Mutating a nanobody against an Acuticoccus DUF1491 protein

The target was a DUF1491 domain-containing protein from Acuticoccus.

Target sequence: MPRLRAQVWVDAYIRRCRAAGAYVSISRRGDESAGAVFIECLHADGVDLYGPRMREDGARAFERILERVPGFEVAERIEREAKFDSDLWLVTVEDREGRVFLMDDEVG

Starting nanobody: QVQLQESGGGLVQAGGSLRLSCAASGSIADFISVDWDRQAPGKQRELVATIFRLGWTIYADSVKGRFTISRDNAKNTVYLQMNSLKPEDTAVYYCNARPPGGSTPNGYYWGQGTQVTVSS

Predicted complex (target, then binder):
């Protein structure tokens, strides 16, 4: 199956988060079609960063690449990633319960 | 673009107190989070405290019970109240903030830092 355009995936993810009561925003807008998507999740004890993971079917999936770190470490990581891929997206999720709102087949 | 300016640093004796301020040039009401970080010479930068828009806070273990982060949206300022200061707290203290989405391409605003020196 063709991979969803980045804008379409991000929009759907934002709706999913908001329907569950989370605050969610686009902290960095990337390429609407092919941009890689990163997700920053704010928790009570730190910040997680999820980055793209390859799936054989081409669907977007994620792996946690930073776990419970200070926000500046996420900012520095995103700066490094953007030097190699200036088209990346960063979506930021705030949830009182610390949820990430990724489906089981979206996380590896 | 919102700018952040730290103030309140200085020289203080061990056991003393300081209050750091991080003043923003615009509204902070919608900022997702504001952090205080610190870096001592020869050491890696470390988180000191975070205050989130939704009200919860994080503190480094080394400062719990001694430091308190707070915010005043009317003054567009975030504070770090530092009590029972130790020489180990000597560092440059930085504030940085995550604004609401679409406010900056890099997703964070950064201050220039304020020096805190605690004498034994």
């Amino acid at each position: 199956m063709p991979r969803l355009r980045a804008q379409v995936w991000v929009d759907a993810y934002i709706r999913r988060c908001r329907a569950a009561g989370a605050y969610v925003s686009i902290s960095r807008r990337g390429d609407e079609s092919a941009g890689a998507v990163f997700i920053e999740c704010l928790h009570a004890d730190g910040v997680d960063l999820y980055g793209p993971r390859m799936r054989e079917d081409g669907a977007r999936a994620f792996e946690r690449i930073l776990e419970r770190v200070p926000g500046f470490e996420v900012a520095e990581r995103i700066e490094r990633e953007a030097k190699f891929d200036s088209d990346l997206w960063l979506v930021t999720v705030e949830d009182r319960e610390g949820r990430v709102f990724l489906m089981d087949d979206e996380v590896g | 673009q919102v700018q952040l300016q730290e103030s309140g640093g200085g020289l203080v004796q061990a056991g003393g107190s300081l209050r750091l301020s991080c003043a923003a040039s615009g509204s902070i009401a919608d900022f997702i989070s504001v952090d205080w970080d610190r870096q001592a010479p020869g050491k890696q930068r470390e988180l000191v405290a975070t205050i989130f828009r939704l009200g919860w806070t994080i503190y480094a273990d080394s400062v719990k019970g001694r430091f308190t982060i707070s915010r005043d949206n009317a003054k567009n300022t975030v504070y770090l109240q530092m009590n029972s200061l130790k020489p180990e707290d000597t560092a440059v203290y930085y504030c940085n903030a995550r604004p609401p989405g679409g406010s900056t391409p890099n997703g964070y605003y950064w201050g220039q830092g304020t020096q805190v020196t605690v004498s034994s």

All structures and binding effects described here were computed, and it would take experiments to confirm them.

The R53Q/G101D mutant was predicted to bind less strongly than the starting design. In the binder's CDR2, R53 had rested against target Y23 and formed a salt bridge with target E94, while G101 in CDR3 had only grazed the target strand at S25, I26 and S27. The mutant could not be placed reliably on the target, so its contacts were unknown. Losing the positive charge opposite E94 was a plausible cause, but the new aspartate could also have contributed.

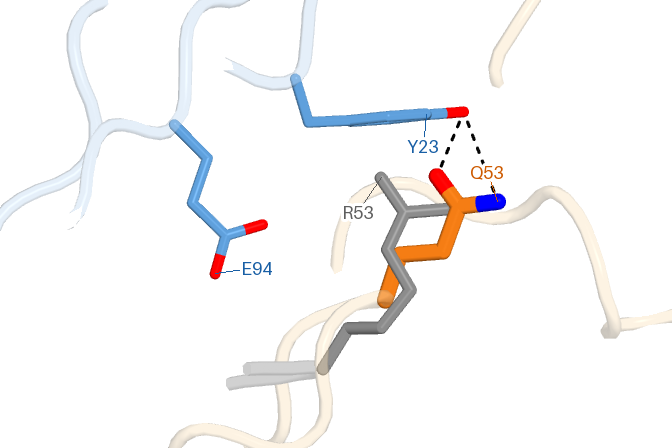
R53Q near target Y23 and E94, with the old side chain in gray, the new one in orange and target residues in blue. Throughout, dashed lines are the polar contacts of just the one model drawn; a bond that most other predictions lack is treated as absent in the text.

What L54F did, basically, was leave predicted binding as it was. The CDR2 leucine had lain against target Y23, and phenylalanine did the same, while nearby binder W56 lost contact with target D95. Either hydrophobic side chain seemed able to cover the tyrosine, with no evident reward for the larger ring. The mutation was not kept.

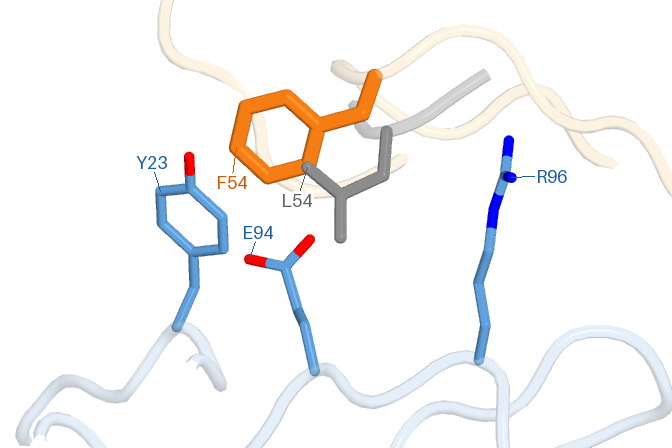
L54F with target Y23, E94 and R96.

With R98W in the binder, predicted binding went down. R98, near the start of CDR3, had formed a salt bridge with target E40, and the tryptophan mutant had no dependable binding arrangement. A bulky, neutral ring was probably a poor replacement for a flexible, charged side chain facing a carboxylate.

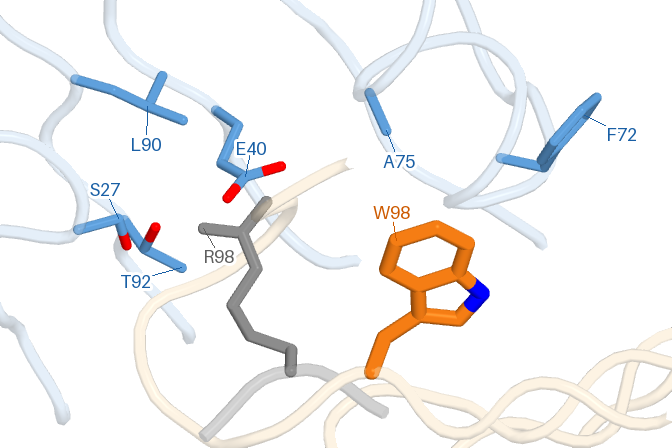
R98W with target E40 and surrounding residues, including S27, L90 and T92.

The computed effect of L54F with Y108S, judged against the running best, was a reduction in binding. Binder L54 had contacted target Y23, and Y108 in CDR3 had lain against target helix residues G71 and A75, hydrogen bonding to the G71 backbone. The mutant's placement was too uncertain to read new contacts. Since L54F alone had been neutral, suspicion fell on Y108S, which left only a small polar side chain where a ring had covered the helix.

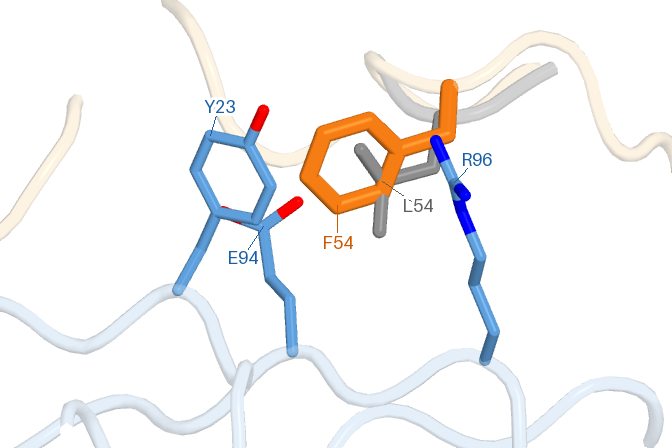
L54F with target Y23, E94 and R96, the mutant laid onto the earlier design's pose.

The R98I/T104E mutant was predicted to bind less strongly than the running best, still the starting design. Isoleucine could not reproduce the salt bridge from binder R98 to target E40, whereas T104, also in CDR3, had merely brushed target S27. No trustworthy complex emerged. The result fitted a need for a polar partner opposite E40, although the added glutamate's share could not be separated out.

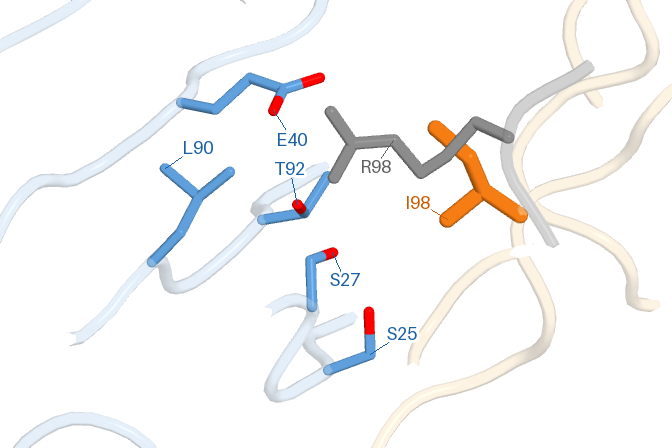
R98I with target S25, S27, E40, L90 and T92.

What I32F and R98P did together was reduce predicted binding. In CDR1, I32 had nestled against target strand residues L42, T92 and E94, and binder R98 had paired with target E40. The mutant's position on the target was unresolved. Proline removed the charge and may have distorted the base of CDR3, while phenylalanine may have crowded the strands, but neither was tested alone.

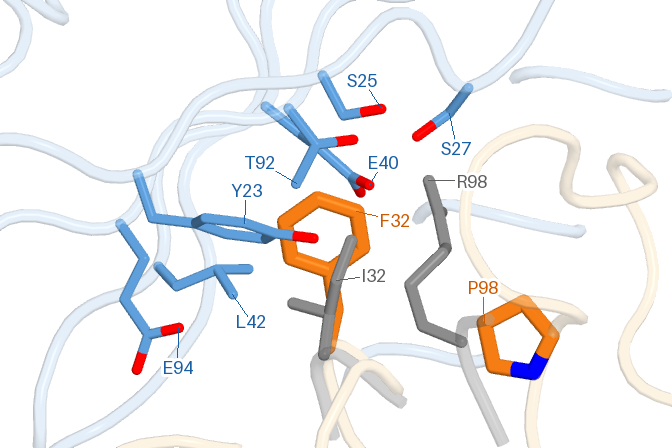
I32F and R98P with target residues including E40, L42, T92 and E94.

When W56Q was made, modelled binding fell. This CDR2 tryptophan had spread across target H43, A44, D95 and R96 and donated a hydrogen bond to the H43 backbone. The glutamine mutant gave no reliable picture of the interface. Glutamine can also donate a hydrogen bond, so the broad ring surface was likely the harder feature to replace.

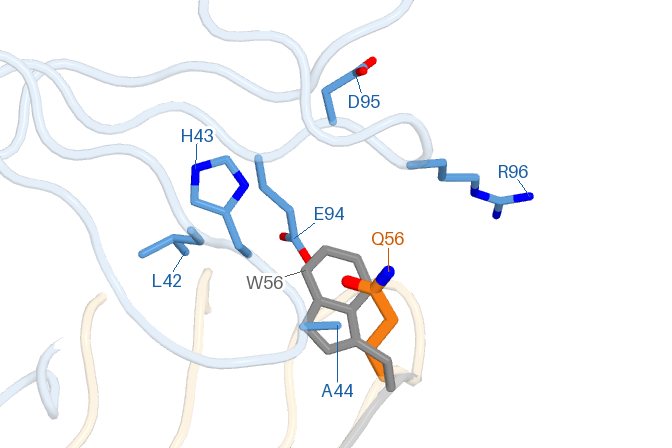
W56Q with target L42, H43, A44, E94, D95 and R96.

The predicted effect of Y108K, set against the running best, was weaker binding. The binder's tyrosine had covered target G71 and A75 and bonded to the G71 backbone, but where the lysine would sit could not be established. Along with the earlier serine mutant, this suggested that the small residues of this helix face suited a flat ring better than a flexible charged chain or a short polar one.

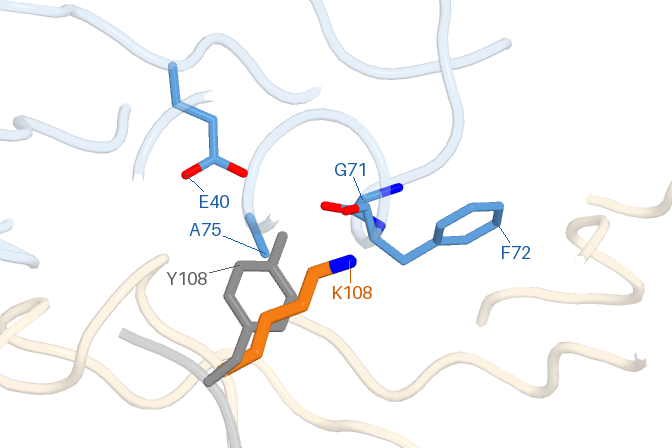
Y108K with target E40, G71, F72 and A75, the mutant laid onto the earlier design's pose.

The G101T mutant was predicted to bind more strongly, and it became the running best. The direct contacts did little to explain this: glycine had skimmed target S25, I26 and S27, and threonine only skimmed I26 and S27. Elsewhere, binder W56 gained contact with target L42. Threonine allows fewer backbone conformations than glycine, so it may have steadied CDR3, though that remained an inference.

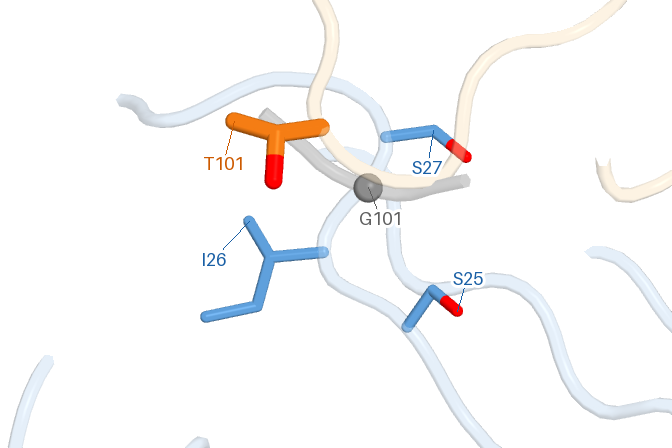
G101T beside target S25, I26 and S27.

What G102L did, on top of G101T, was boost predicted binding by a large margin. The backbone of binder G102, hydrogen bonded to target I26 in the starting model, paired with the backbone of target S27 in the running best. Leucine kept the S27 bond and added side-chain contact with target A75. It seemed to let one CDR3 residue hold both a strand and a helix, burying nonpolar surface that glycine could not offer.

The wider interface shifted too. Binder R53 settled against target E94, while contacts were lost between binder I32 and target T92 and between binder D37 and target F72, as was a hydrogen bond from the binder's P105 backbone to target R28. G102L was carried forward with G101T.

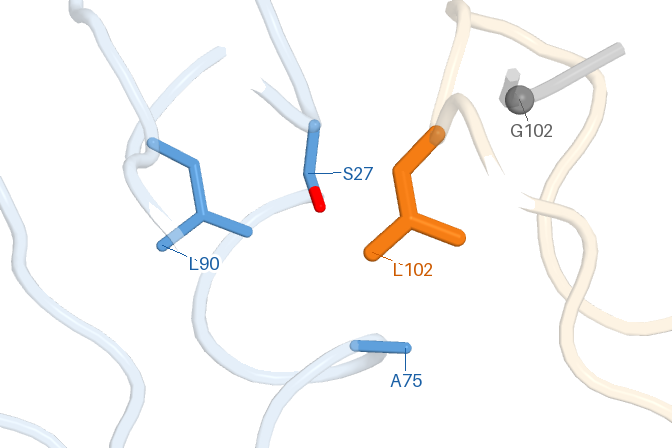
G102L with target S27, A75 and L90, the old binder laid onto the new pose.

With N106S added, predicted binding stayed put. The CDR3 asparagine had made no consistent contact with the target, and the serine mutant showed a backbone hydrogen bond to target E79. The new bond brought no clear benefit, perhaps because it only replaced bonds to water. The running best kept N106.

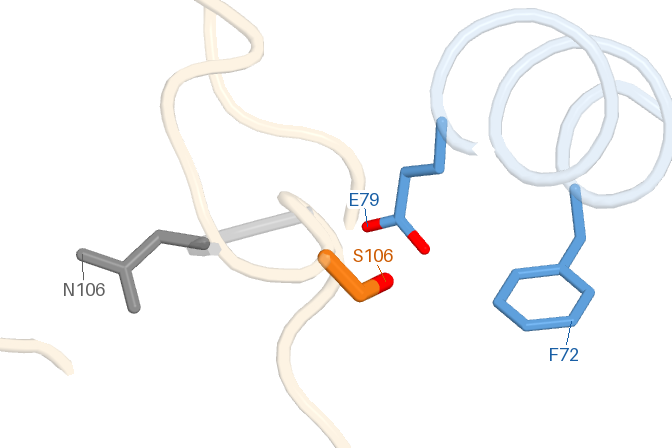
N106S with target F72 and E79.

The computed effect of R98H with Y108F, judged against the running best, was an improvement in binding. Binder R98 had held a salt bridge with target E40 and hydrogen bonds with target S27 and T92, whereas the shorter histidine simply hydrogen bonded to E40. Binder Y108 had lain on target G71, F72 and A75, bonding to the backbones of G71 and F72. Phenylalanine, lacking the hydroxyl, sat farther along the helix against A75, I78 and E79. Binder I32 picked up target T92 and E94, and binder D37 regained target F72, while binder L102 lost target A75.

Unlike tryptophan, isoleucine and proline, histidine offered a compact polar partner for E40, and unlike serine and lysine, phenylalanine preserved the ring. That could explain why these positions now tolerated change, but the gain could not be assigned to either mutation alone. Both joined G101T and G102L in the running best.

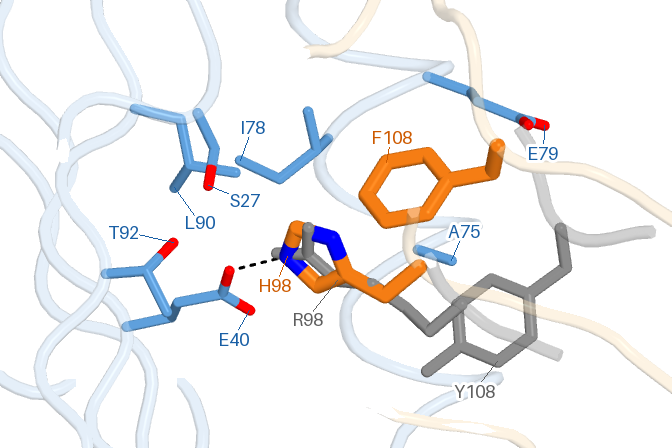
R98H and Y108F with target residues including E40, A75, I78 and E79.

The L54S mutant was predicted to bind less strongly than this new running best. Leucine had contacted target Y23 and E94, and serine made no lasting contact. Binder I32 also lost target E94, and binder W56 lost both its contact with target L42 and its hydrogen bond to the target H43 backbone. Given that phenylalanine had been tolerated, position 54 appeared to need hydrophobic bulk, possibly to support its neighbours as well as to cover Y23.

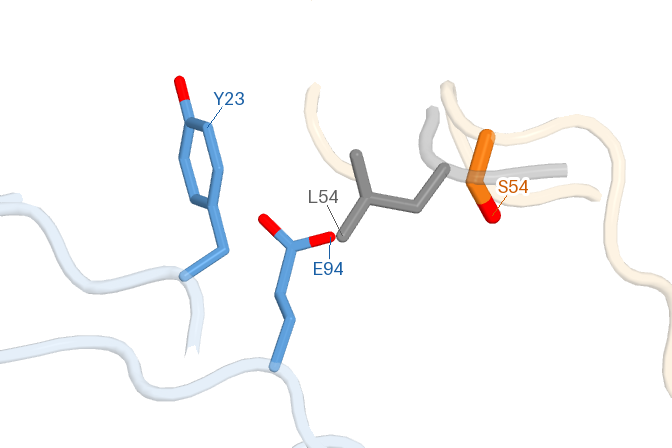
L54S with target Y23 and E94.

What L102H did was cut predicted binding sharply. In the running best, the binder's leucine lay against target S27 and R28 and retained the backbone hydrogen bond with S27. Histidine held none of these contacts. Binder F108 also lost target E79, although binder H98 gained closer contact with target E40. A rigid, more polar ring apparently could not fill the leucine's place and may have pulled this part of the loop off the strand. Leucine was retained.

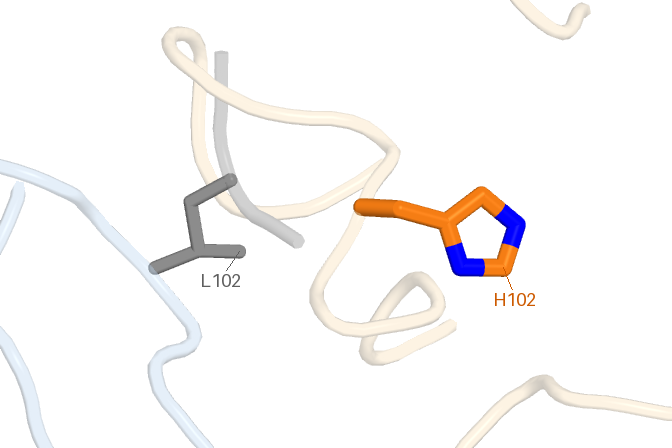
L102H, with the old binder laid onto the new pose.

When P100S was made, modelled binding held about level. Proline and serine alike made only glancing contact with target I26 and S27. Neither the proline's rigidity nor a serine hydroxyl seemed to matter much at this CDR3 position, and the mutation was set aside.

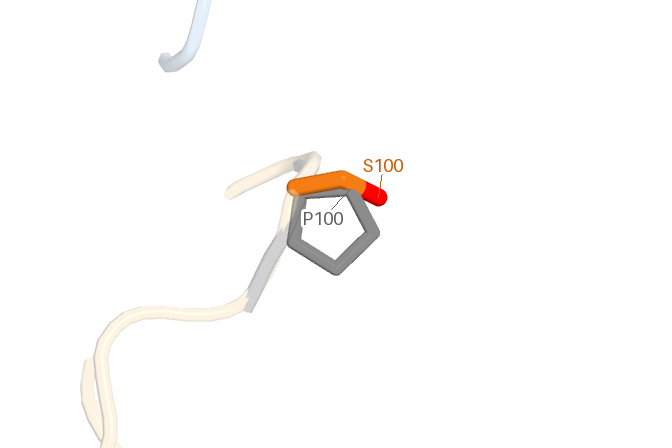
P100S in the binder, seen close up.

The predicted effect of I32L, compared with the running best, was neutral. Isoleucine had contacted target T92 and E94, and leucine contacted target L42 and T92. Binder D35 gained a hydrogen bond to the target G71 backbone, while binder W56 drew away from target L42 and E94, and binder W110 no longer lay against target E79. The similarly sized side chain seemed to trade contacts without a net gain, so I32 stayed.

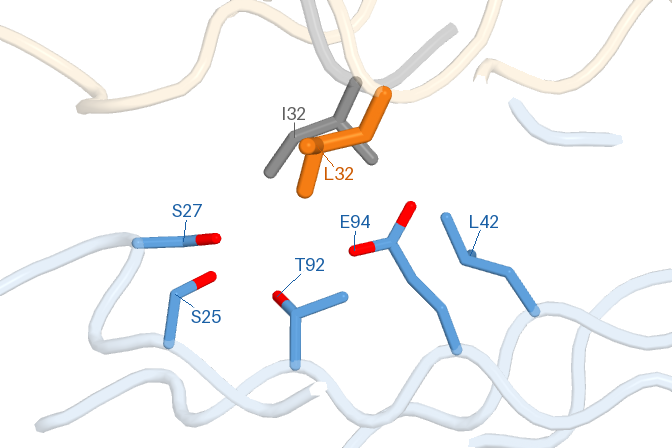
I32L with target S25, S27, L42, T92 and E94.

The best design overall carried R98H, G101T, G102L and Y108F. It was predicted to bind far better than the starting nanobody, and its interface was modelled with confidence.

Final sequence: QVQLQESGGGLVQAGGSLRLSCAASGSIADFISVDWDRQAPGKQRELVATIFRLGWTIYADSVKGRFTISRDNAKNTVYLQMNSLKPEDTAVYYCNAHPPTLSTPNGFYWGQGTQVTVSS

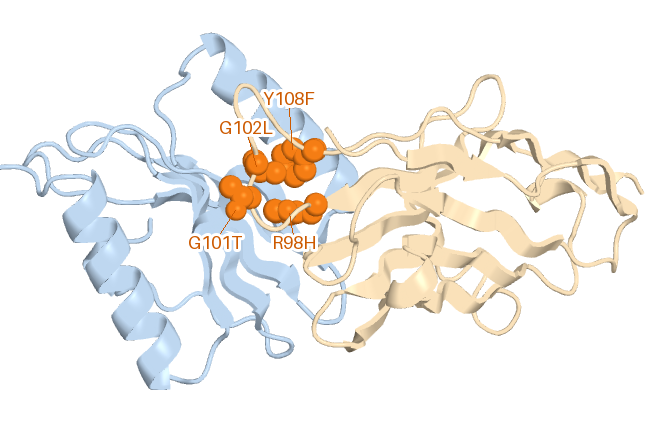
The whole final complex, with the target in pale blue, the binder in pale orange and the side chains that differ from the start as orange spheres.

The predictions favored a binder whose CDR3 engaged both the target's strands and its helix. The clearest preference was for leucine at binder position 102, with its backbone paired to target S27, preceded by threonine rather than glycine at 101. They also favored a polar partner for target E40 at 98, either arginine or histidine, and an aromatic ring at 108 near target A75. Histidine with phenylalanine was the best pairing tried.

Outside CDR3, the favored binder had tryptophan at 56 across the target surface around H43 and R96, leucine or phenylalanine at 54 against target Y23, and isoleucine or leucine at 32 near target T92. It kept R53 opposite target E94, though that residue was changed only in a double mutant. Other modelled contacts were never tested by mutation: binder F52 met target L42, binder I58 met target A44 and D45, and the binder's framework set L47 against target P70 and D37, R45 and W110 around target F72.

The predictions argued against histidine at binder position 102 most strongly, and also against serine at 54, glutamine at 56, tryptophan at 98 and lysine at 108. Double mutants cast less direct doubt on serine at 108 and on isoleucine or proline at 98. Serine at 100 or 106 made little difference, even where it brought a new hydrogen bond.